# Fitting a nanobody to a Nocardia plasmid activator

How does a binder grip a surface where oily side chains, charged groups and exposed backbone lie side by side? It has to cover the nonpolar parts while giving any polar group it buries a substitute for water. That is the problem posed by a patch of strands and loops on the plasmid replication, integration and excision activator from Nocardia.

Target sequence: MATENEYDRRKDPRYPVPFPDHFHAGLLQLGEVRPDNEYTGDPNRPGPQKRDPVTGQPVWKISVTDPGESNPRRASFEVFLLSDTEPVPPSEEIRPGVRWIELTGMTISPRIAGQGEYKYLSRTIRATGYAQPPTSPRSSGSSGQKSA

Starting nanobody: QVQLVESGGGLVQAGGSLRLSCAASGFTIKDYNMAWFRRAPGKEREFVAAIIEIIDKAYYADSVKGRFTISRDHAKNTVSLQMNSLRPEDTAVYYCAAQPITRPPGVFPEDYAYWGQGTRVTVSA

Predicted starting complex, target first:
């Protein structure tokens, strides 16, 4: 009766990674949370918001910069948030449109990016929401800092 | 009016040094990620260096690491590129570029919203 999507996790594995283990220098969000919409063939007519085949939740996306990354080709990227409602970052903006964030329920999926002879290893980063960090950037990347 | 004006280009012998400057007007560079690109004859624009303003971190193309230094002066509203140990393959038109800090910076020309007209650097053998 109902059409079932056969999703094989072994073909798209999602490896849990604690946020501080991966983003030890914190993570900056640039701009707003946006829905991740299906492409319709017309960039002026976005399709319905994508749903994650694993959780069934709507997919959201954010642009981020990793200050701990030394390779400029990898320093900025998109992260996908899996949430029933639009995620709201709990931290205050440090400048208009820029804020420190931390993520909960974070997973990494390896993927091949690029074309032809210029293929390279990349990854897709997903999370289920924001953590409520202390307001200091060093708190995102280290333990033991005491707030004043 | 938003403007970026590069200066400091010229002819220099291989092994020499040159300092490029980019004066910004119509906006404060504190609100932007500033970058340098270059275009050699017959080639496309390529990334040289950028500063991510919020974290005060500089990035360099592999071809210029250790030889070039990007810096900025918020009081003068300028960004500079110190180019040392110049080689003939550094010959190009150098462009200053800016991207608001609310947008991801990157290594592609499409990642930058504002551009200067360029300053020519020629490195003779």
């Amino acid at each position: 009766m109902a059409t079932e999507n056969e999703y094989d996790r072994r073909k798209d594995p999602r490896y849990p990674v604690p946020f501080p283990d991966h983003f030890h220098a914190g993570l900056l969000q640039l701009g707003e949370v946006r829905p991740d919409n299906e492409y319709t063939g017309d960039p002026n007519r976005p399709g319905p918001q994508k749903r994650d085949p694993v959780t069934g939740q709507p997919v959201w996306k954010i642009s981020v910069t990793d200050p701990g990354e030394s390779n400029p080709r990898r320093a900025s990227f998109e992260v996908f948030l899996l949430s029933d409602t639009e995620p709201v970052p709990p931290s205050e903006e440090i400048r208009p449109g820029v804020r420190w964030i931390e993520l909960t329920g974070m997973t990494i999926s390896p993927r091949i990016a690029g074309q032809g002879e210029y293929k390279y290893l990349s990854r897709t980063i997903r999370a289920t929401g924001y953590a409520q960090p202390p307001t200091s950037p060093r708190s995102s990347g280290s333990s033991g800092q005491k707030s004043a | 009016q938003v403007q970026l004006v590069e200066s400091g280009g010229g002819l220099v012998q291989a092994g020499g040094s040159l300092r490029l400057s980019c004066a910004a007007s119509g906006f404060t560079i504190k609100d932007y990620n500033m970058a340098w690109f270059r275009r050699a004859p017959g080639k496309e624009r390529e990334f040289v260096a950028a500063i991510i303003e919020i974290i005060d971190k500089a990035y360099y193309a592999d071809s210029v690491k250790g030889r070039f230094t990007i810096s900025r002066d918020h009081a003068k509203n300028t960004v500079s590129l110190q180019m040392n140990s110049l080689r003939p393959e550094d010959t190009a038109v150098y462009y200053c570029a800016a991207q608001p800090i609310t947008r991801p910076p990157g290594v592609f020309p499409e990642d930058y919203a504002y551009w200067g007209q360029g300053t020519r650097v020629t490195v003779s053998a």

None of these binders has been made or tested, so structures and outcomes alike are computed. Numbering runs sequentially along each chain, without an antibody scheme. Every edit is made to the best nanobody so far, called the current lead, whose binding loops are CDR1, CDR2 and CDR3.

## 1. I101D

Q: Is I101D likely to hurt the interaction with the target?

A: Yes, it is predicted to. In CDR3, I101 rests against target R95 and V98, while the aspartate variant cannot be placed reliably. Despite the nearby arginine, this spot seems to prefer a nonpolar side chain.

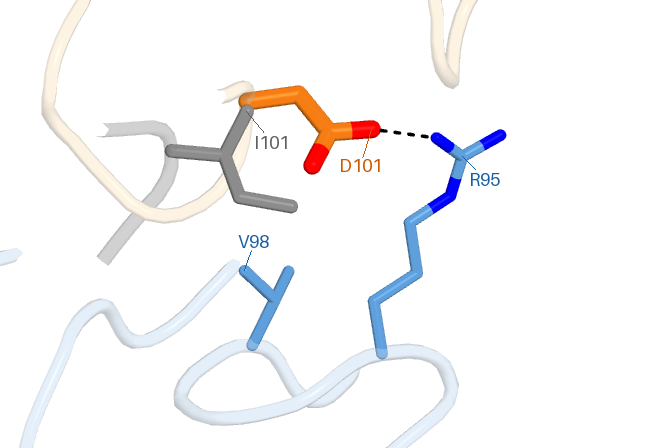
I101D beside target R95 and V98, with the old side chain gray, the new one orange and target residues blue. In every panel, a dashed line is a polar contact in that particular model; the text follows the consensus of the predictions, so the two can differ.

## 2. Y59V

Q: Does Y59V reduce binding?

A: Yes, predicted binding drops. Y59 in CDR2 hydrogen-bonds to the backbone of target E69 and lies against S70, N71, P72 and A75. The variant has no dependable fit, plausibly because valine lacks both the broad ring and the hydroxyl.

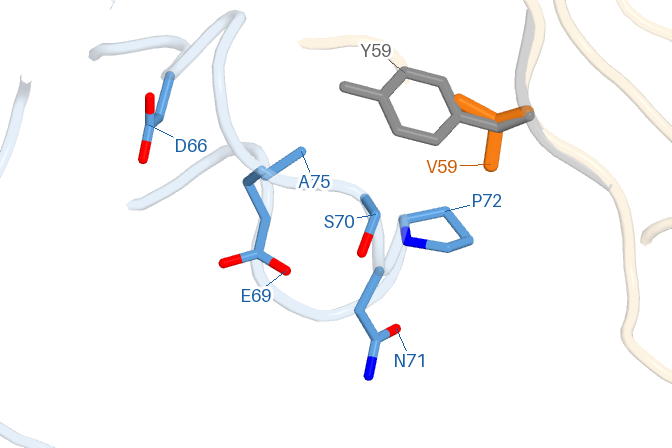
Y59V laid onto the earlier design's pose, near target E69, S70, N71, P72 and A75.

## 3. I101W

Q: Does I101W retain, exceed or fall short of the current lead's binding?

A: It is predicted to fall short. No clear binding arrangement replaces the isoleucine's contacts with target R95 and V98. With aspartate also losing here, size and shape probably matter alongside nonpolar character.

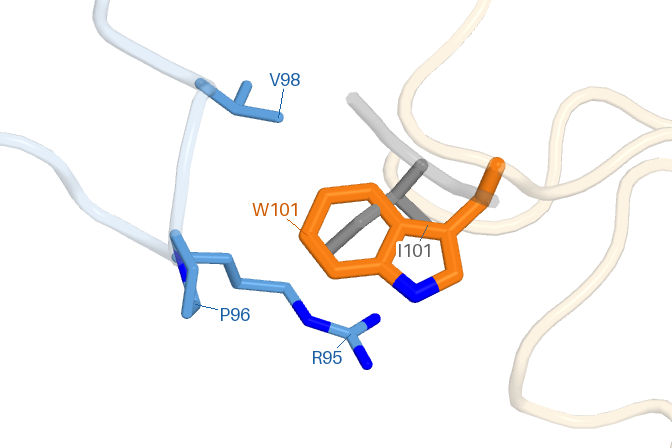
I101W with target R95, P96 and V98.

## 4. D31T

Q: Would D31T bind better or worse than the current lead?

A: Worse, by prediction. D31 in CDR1 forms a salt bridge with target R95. Neutral threonine cannot supply that charge pairing, which may be why the variant's placement is uncertain.

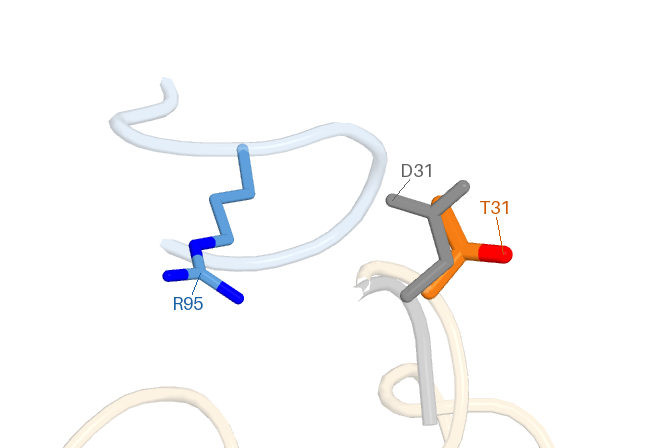
D31T with target R95.

## 5. P105R

Q: Is P105R likely to harm the interaction?

A: Yes, weaker binding is expected. P105 in CDR3 only grazes target L30, T65 and S76, and the arginine variant finds no convincing fit. A long, charged side chain may be poorly suited to these uncharged neighbors.

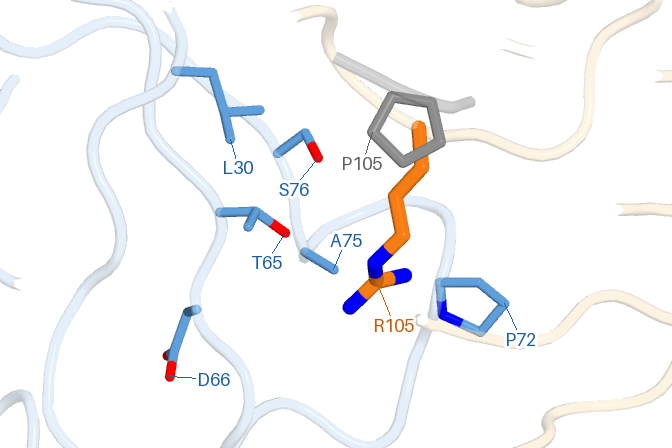
P105R near target L30, T65, A75 and S76.

## 6. K57H

Q: Does K57H weaken binding?

A: Yes, in the prediction it does. K57 in CDR2 donates hydrogen bonds to the backbone of target P67 and E69. The variant's position is unresolved, perhaps because the shorter, stiffer histidine cannot reach those carbonyls.

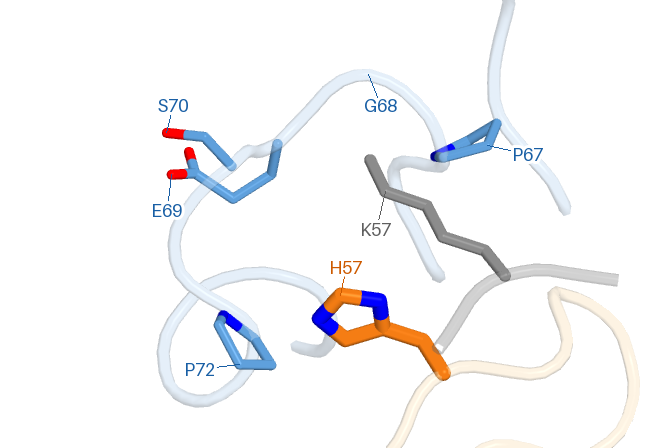
K57H beside target P67, G68, E69 and S70.

## 7. T102N

Q: Does T102N match, exceed or trail the current lead?

A: It far exceeds it in predicted binding and becomes the current lead. Threonine and asparagine at this CDR3 position both sit against target G97, so the contacts do not explain the large gain.

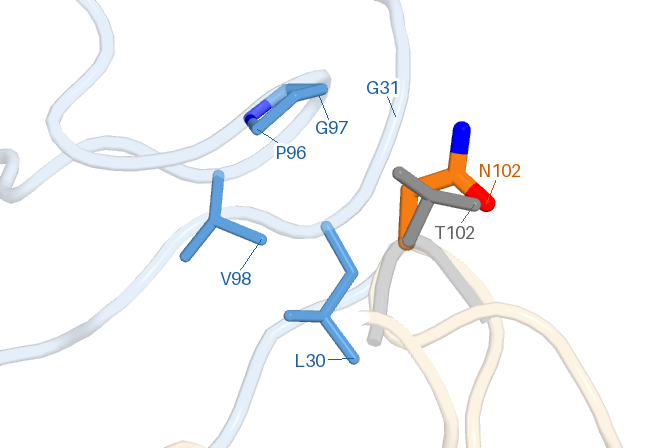
T102N with target G31, P96 and G97.

## 8. N102Y

Q: Would N102Y bind better or worse than the current lead?

A: Neither: predicted binding is about the same, and N102 stays. Tyrosine keeps the contact with target G97, and its backbone hydrogen-bonds to that of target G31. There appears to be room for a ring, but no net reward.

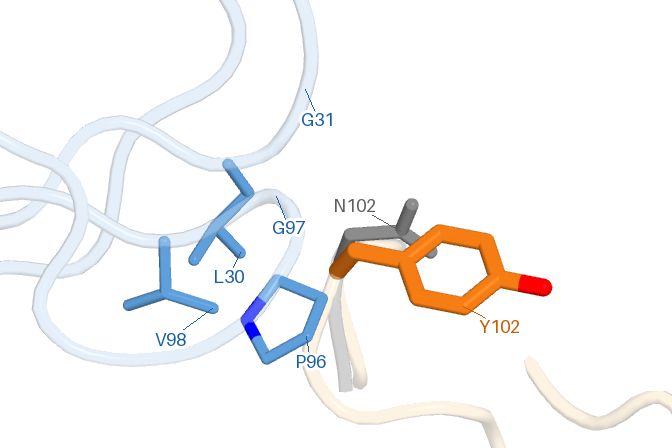
N102Y with target G31, P96 and G97.

## 9. I54W

Q: Is I54W likely to hurt the interaction?

A: Yes, the predicted loss is large. I54 in CDR2 nestles among target L28, R95 and V98, whereas the tryptophan variant has no trustworthy placement. Its double ring probably crowds a space that suits isoleucine.

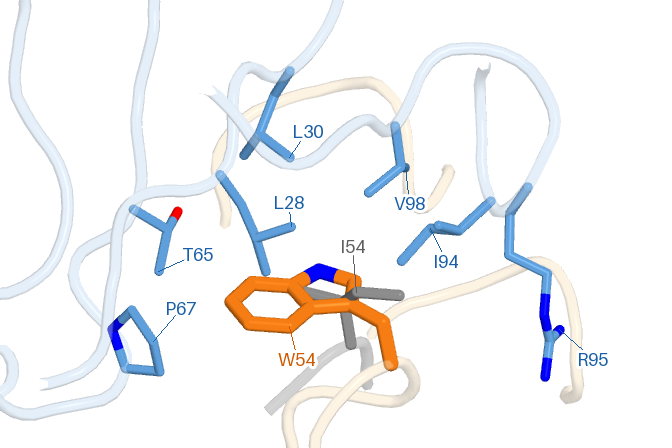
I54W among target L28, I94, R95 and V98.

## 10. D31V

Q: Does D31V reduce binding?

A: Yes, computed binding falls sharply. Valine cannot form the salt bridge to target R95, and no reliable complex emerges. As with threonine, the missing negative charge is the likely cause.

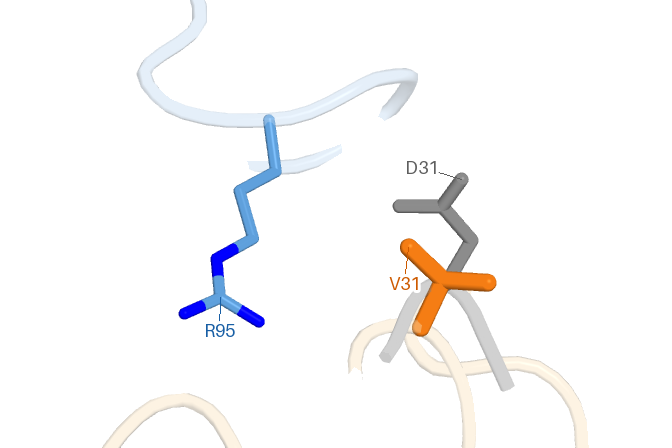
D31V with target R95.

## 11. V107L

Q: Does V107L retain, exceed or fall short of the current lead's binding?

A: It is predicted to retain it, and V107 stays. In the current lead, this CDR3 valine just brushes target R73. The longer leucine makes fuller contact, but that appears to add little.

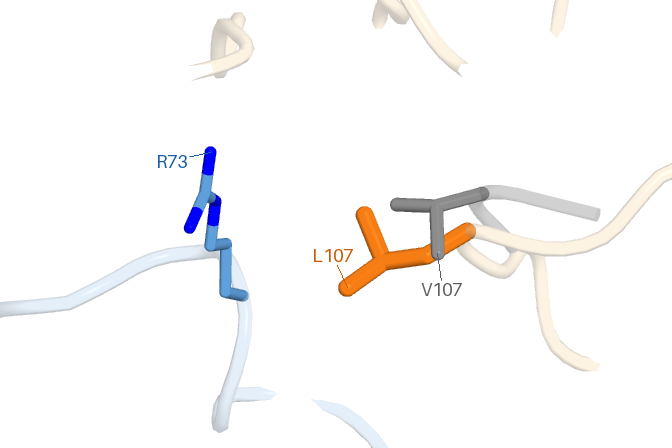
V107L with target R73.

## 12. I52V

Q: Would I52V bind better or worse than the current lead?

A: Far worse, according to the prediction. I52 in CDR2 presses against target P72, and the valine variant cannot be positioned with confidence. Valine is only one carbon smaller, which suggests that close packing matters here.

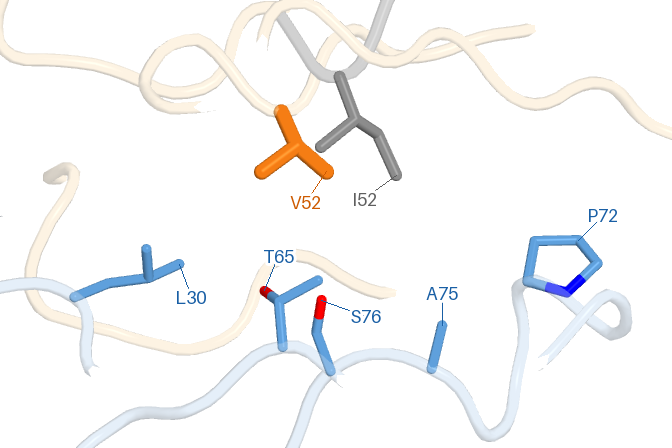
I52V near target T65, P72 and A75.

## 13. P104L

Q: Is P104L likely to harm the interaction?

A: No, it is predicted to help, and it joins T102N in the current lead. P104 in CDR3 touches target L30 and S63. Leucine gives up L30, keeps S63 and reaches target S76 and F77, while the binder's P105 settles against S76. Better coverage of the target's strands may account for the gain.

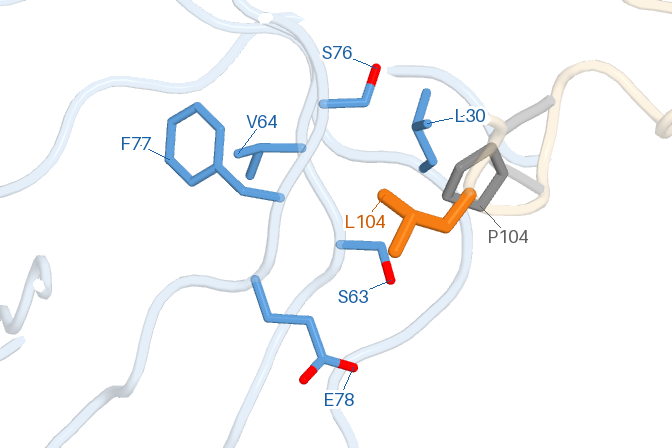
P104L with target L30, S63, S76 and F77.

## 14. N102G

Q: Does N102G weaken binding?

A: Yes, a steep decline is predicted. In the current lead, N102 contacts target G97 and shares a backbone-to-backbone hydrogen bond with target G31. The glycine variant has no well-defined fit. It could make that bond in principle, but losing the side chain may remove packing and loosen the loop.

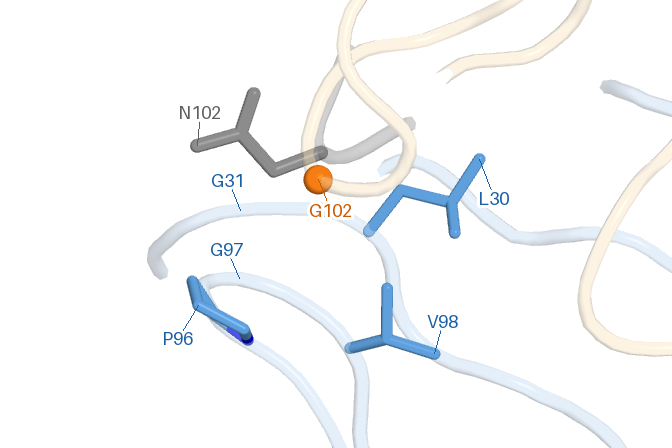
N102G with target G31, P96 and G97.

## 15. D31W

Q: Does D31W match, exceed or trail the current lead?

A: It trails far behind in predicted binding. Tryptophan lies against target R95, but the salt bridge is gone. Binder K30 also loses its backbone hydrogen bond to R95, and binder Y59 its contact with target N71. Touching the arginine seems a poor substitute for pairing with its charge.

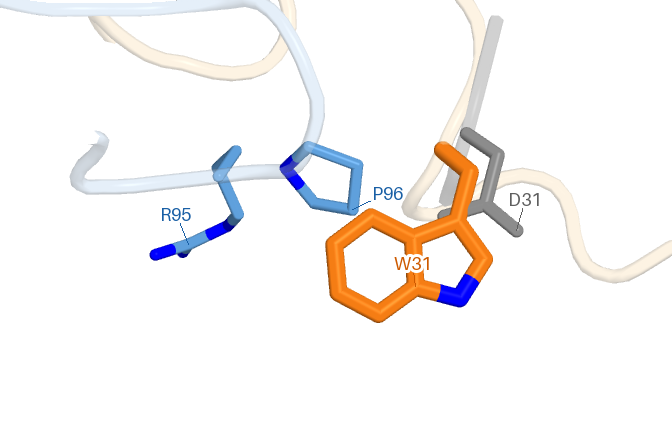
D31W with target R95 and P96.

## 16. I55F

Q: Would I55F bind better or worse than the current lead?

A: Worse, as modelled. I55 in CDR2 touches target P67, and phenylalanine keeps that contact while adding target L28 and T65. The contacts leave the loss unexplained, a reminder that touching more need not mean fitting better.

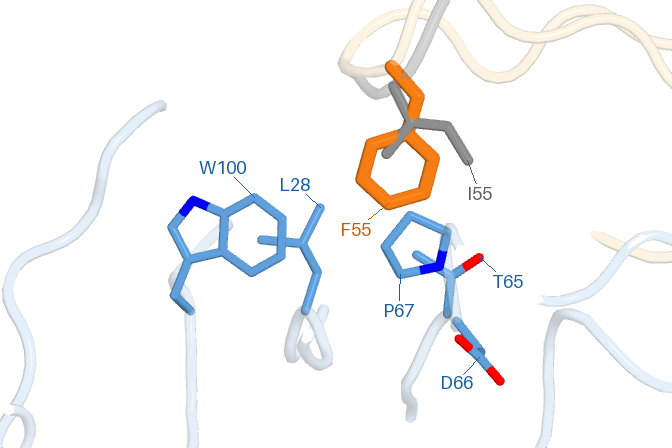
I55F with target L28, T65 and P67.

## 17. K30S

Q: Is K30S likely to hurt the interaction?

A: No, binding is expected to stay about the same, and K30 is kept. Lysine and serine at this CDR1 position both make a backbone hydrogen bond to target R95, which probably explains why the side chain matters little.

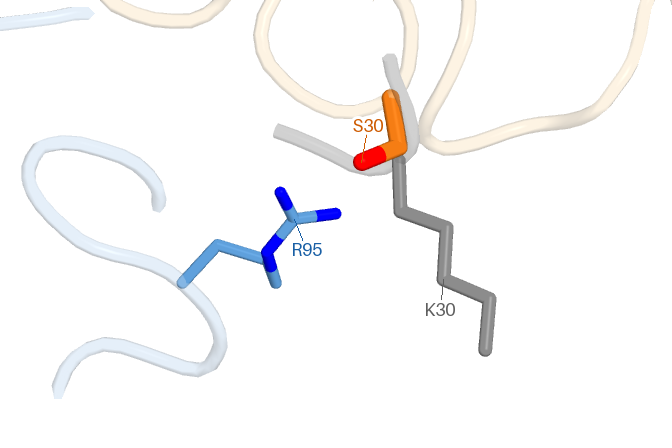
K30S with target R95.

## 18. P105F

Q: Does P105F reduce binding?

A: No, predicted binding increases, and this variant becomes the current lead. Proline rests on target S76, whereas phenylalanine covers T65, A75 and S76 and adds a backbone hydrogen bond to S76. Binder I54 also picks up contact with target V98. Replacing proline frees a backbone NH, but arginine does that too and loses on an earlier lead, so the ring's fit likely contributes.

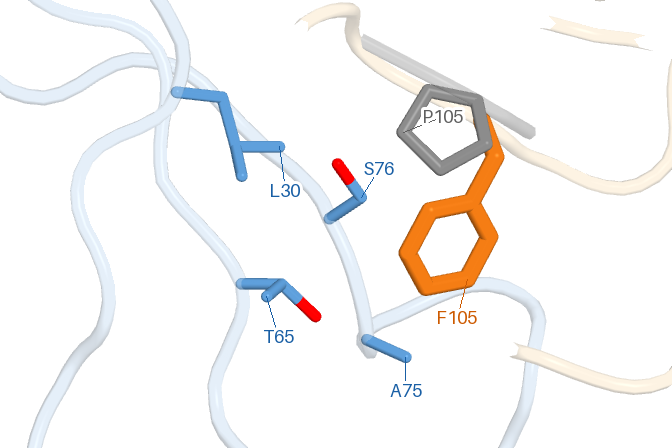
P105F with target L30, T65, A75 and S76.

## What this target wants from a binder

The best design of the series carries T102N, P104L and P105F. Its predicted binding is far better than the starting nanobody's, and its interface is modelled with confidence.

Final sequence: QVQLVESGGGLVQAGGSLRLSCAASGFTIKDYNMAWFRRAPGKEREFVAAIIEIIDKAYYADSVKGRFTISRDHAKNTVSLQMNSLRPEDTAVYYCAAQPINRLFGVFPEDYAYWGQGTRVTVSA

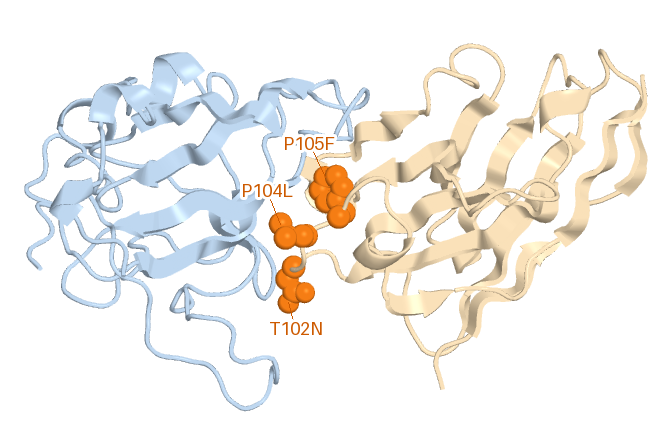
The final complex, with the target pale blue, the binder pale orange and side chains that differ from the start as orange spheres.

Around target R95, the predictions favor a negative charge at binder position 31 and medium-sized nonpolar side chains at I54 and I101. Along the target loop from P67 to P72, they favor binder K57 and Y59 for hydrogen bonds to the backbone, with I52 and I55 against the prolines. The binder's framework residue F47 also meets target P72, though no variant tests it.

In CDR3, the predictions favor asparagine at 102, with tyrosine about as good, and leucine at 104 and phenylalanine at 105 to cover the strand surface around target S76. Binder position 30 tolerates serine, and 107 tolerates leucine.

On the binder, the predictions argue against removing the charge at 31, putting aspartate at 101 or arginine at 105, and placing bulky aromatics at 54, 55 or 101. They also disfavor shortening the side chains at 52, 57 and 59, or stripping 102 down to glycine.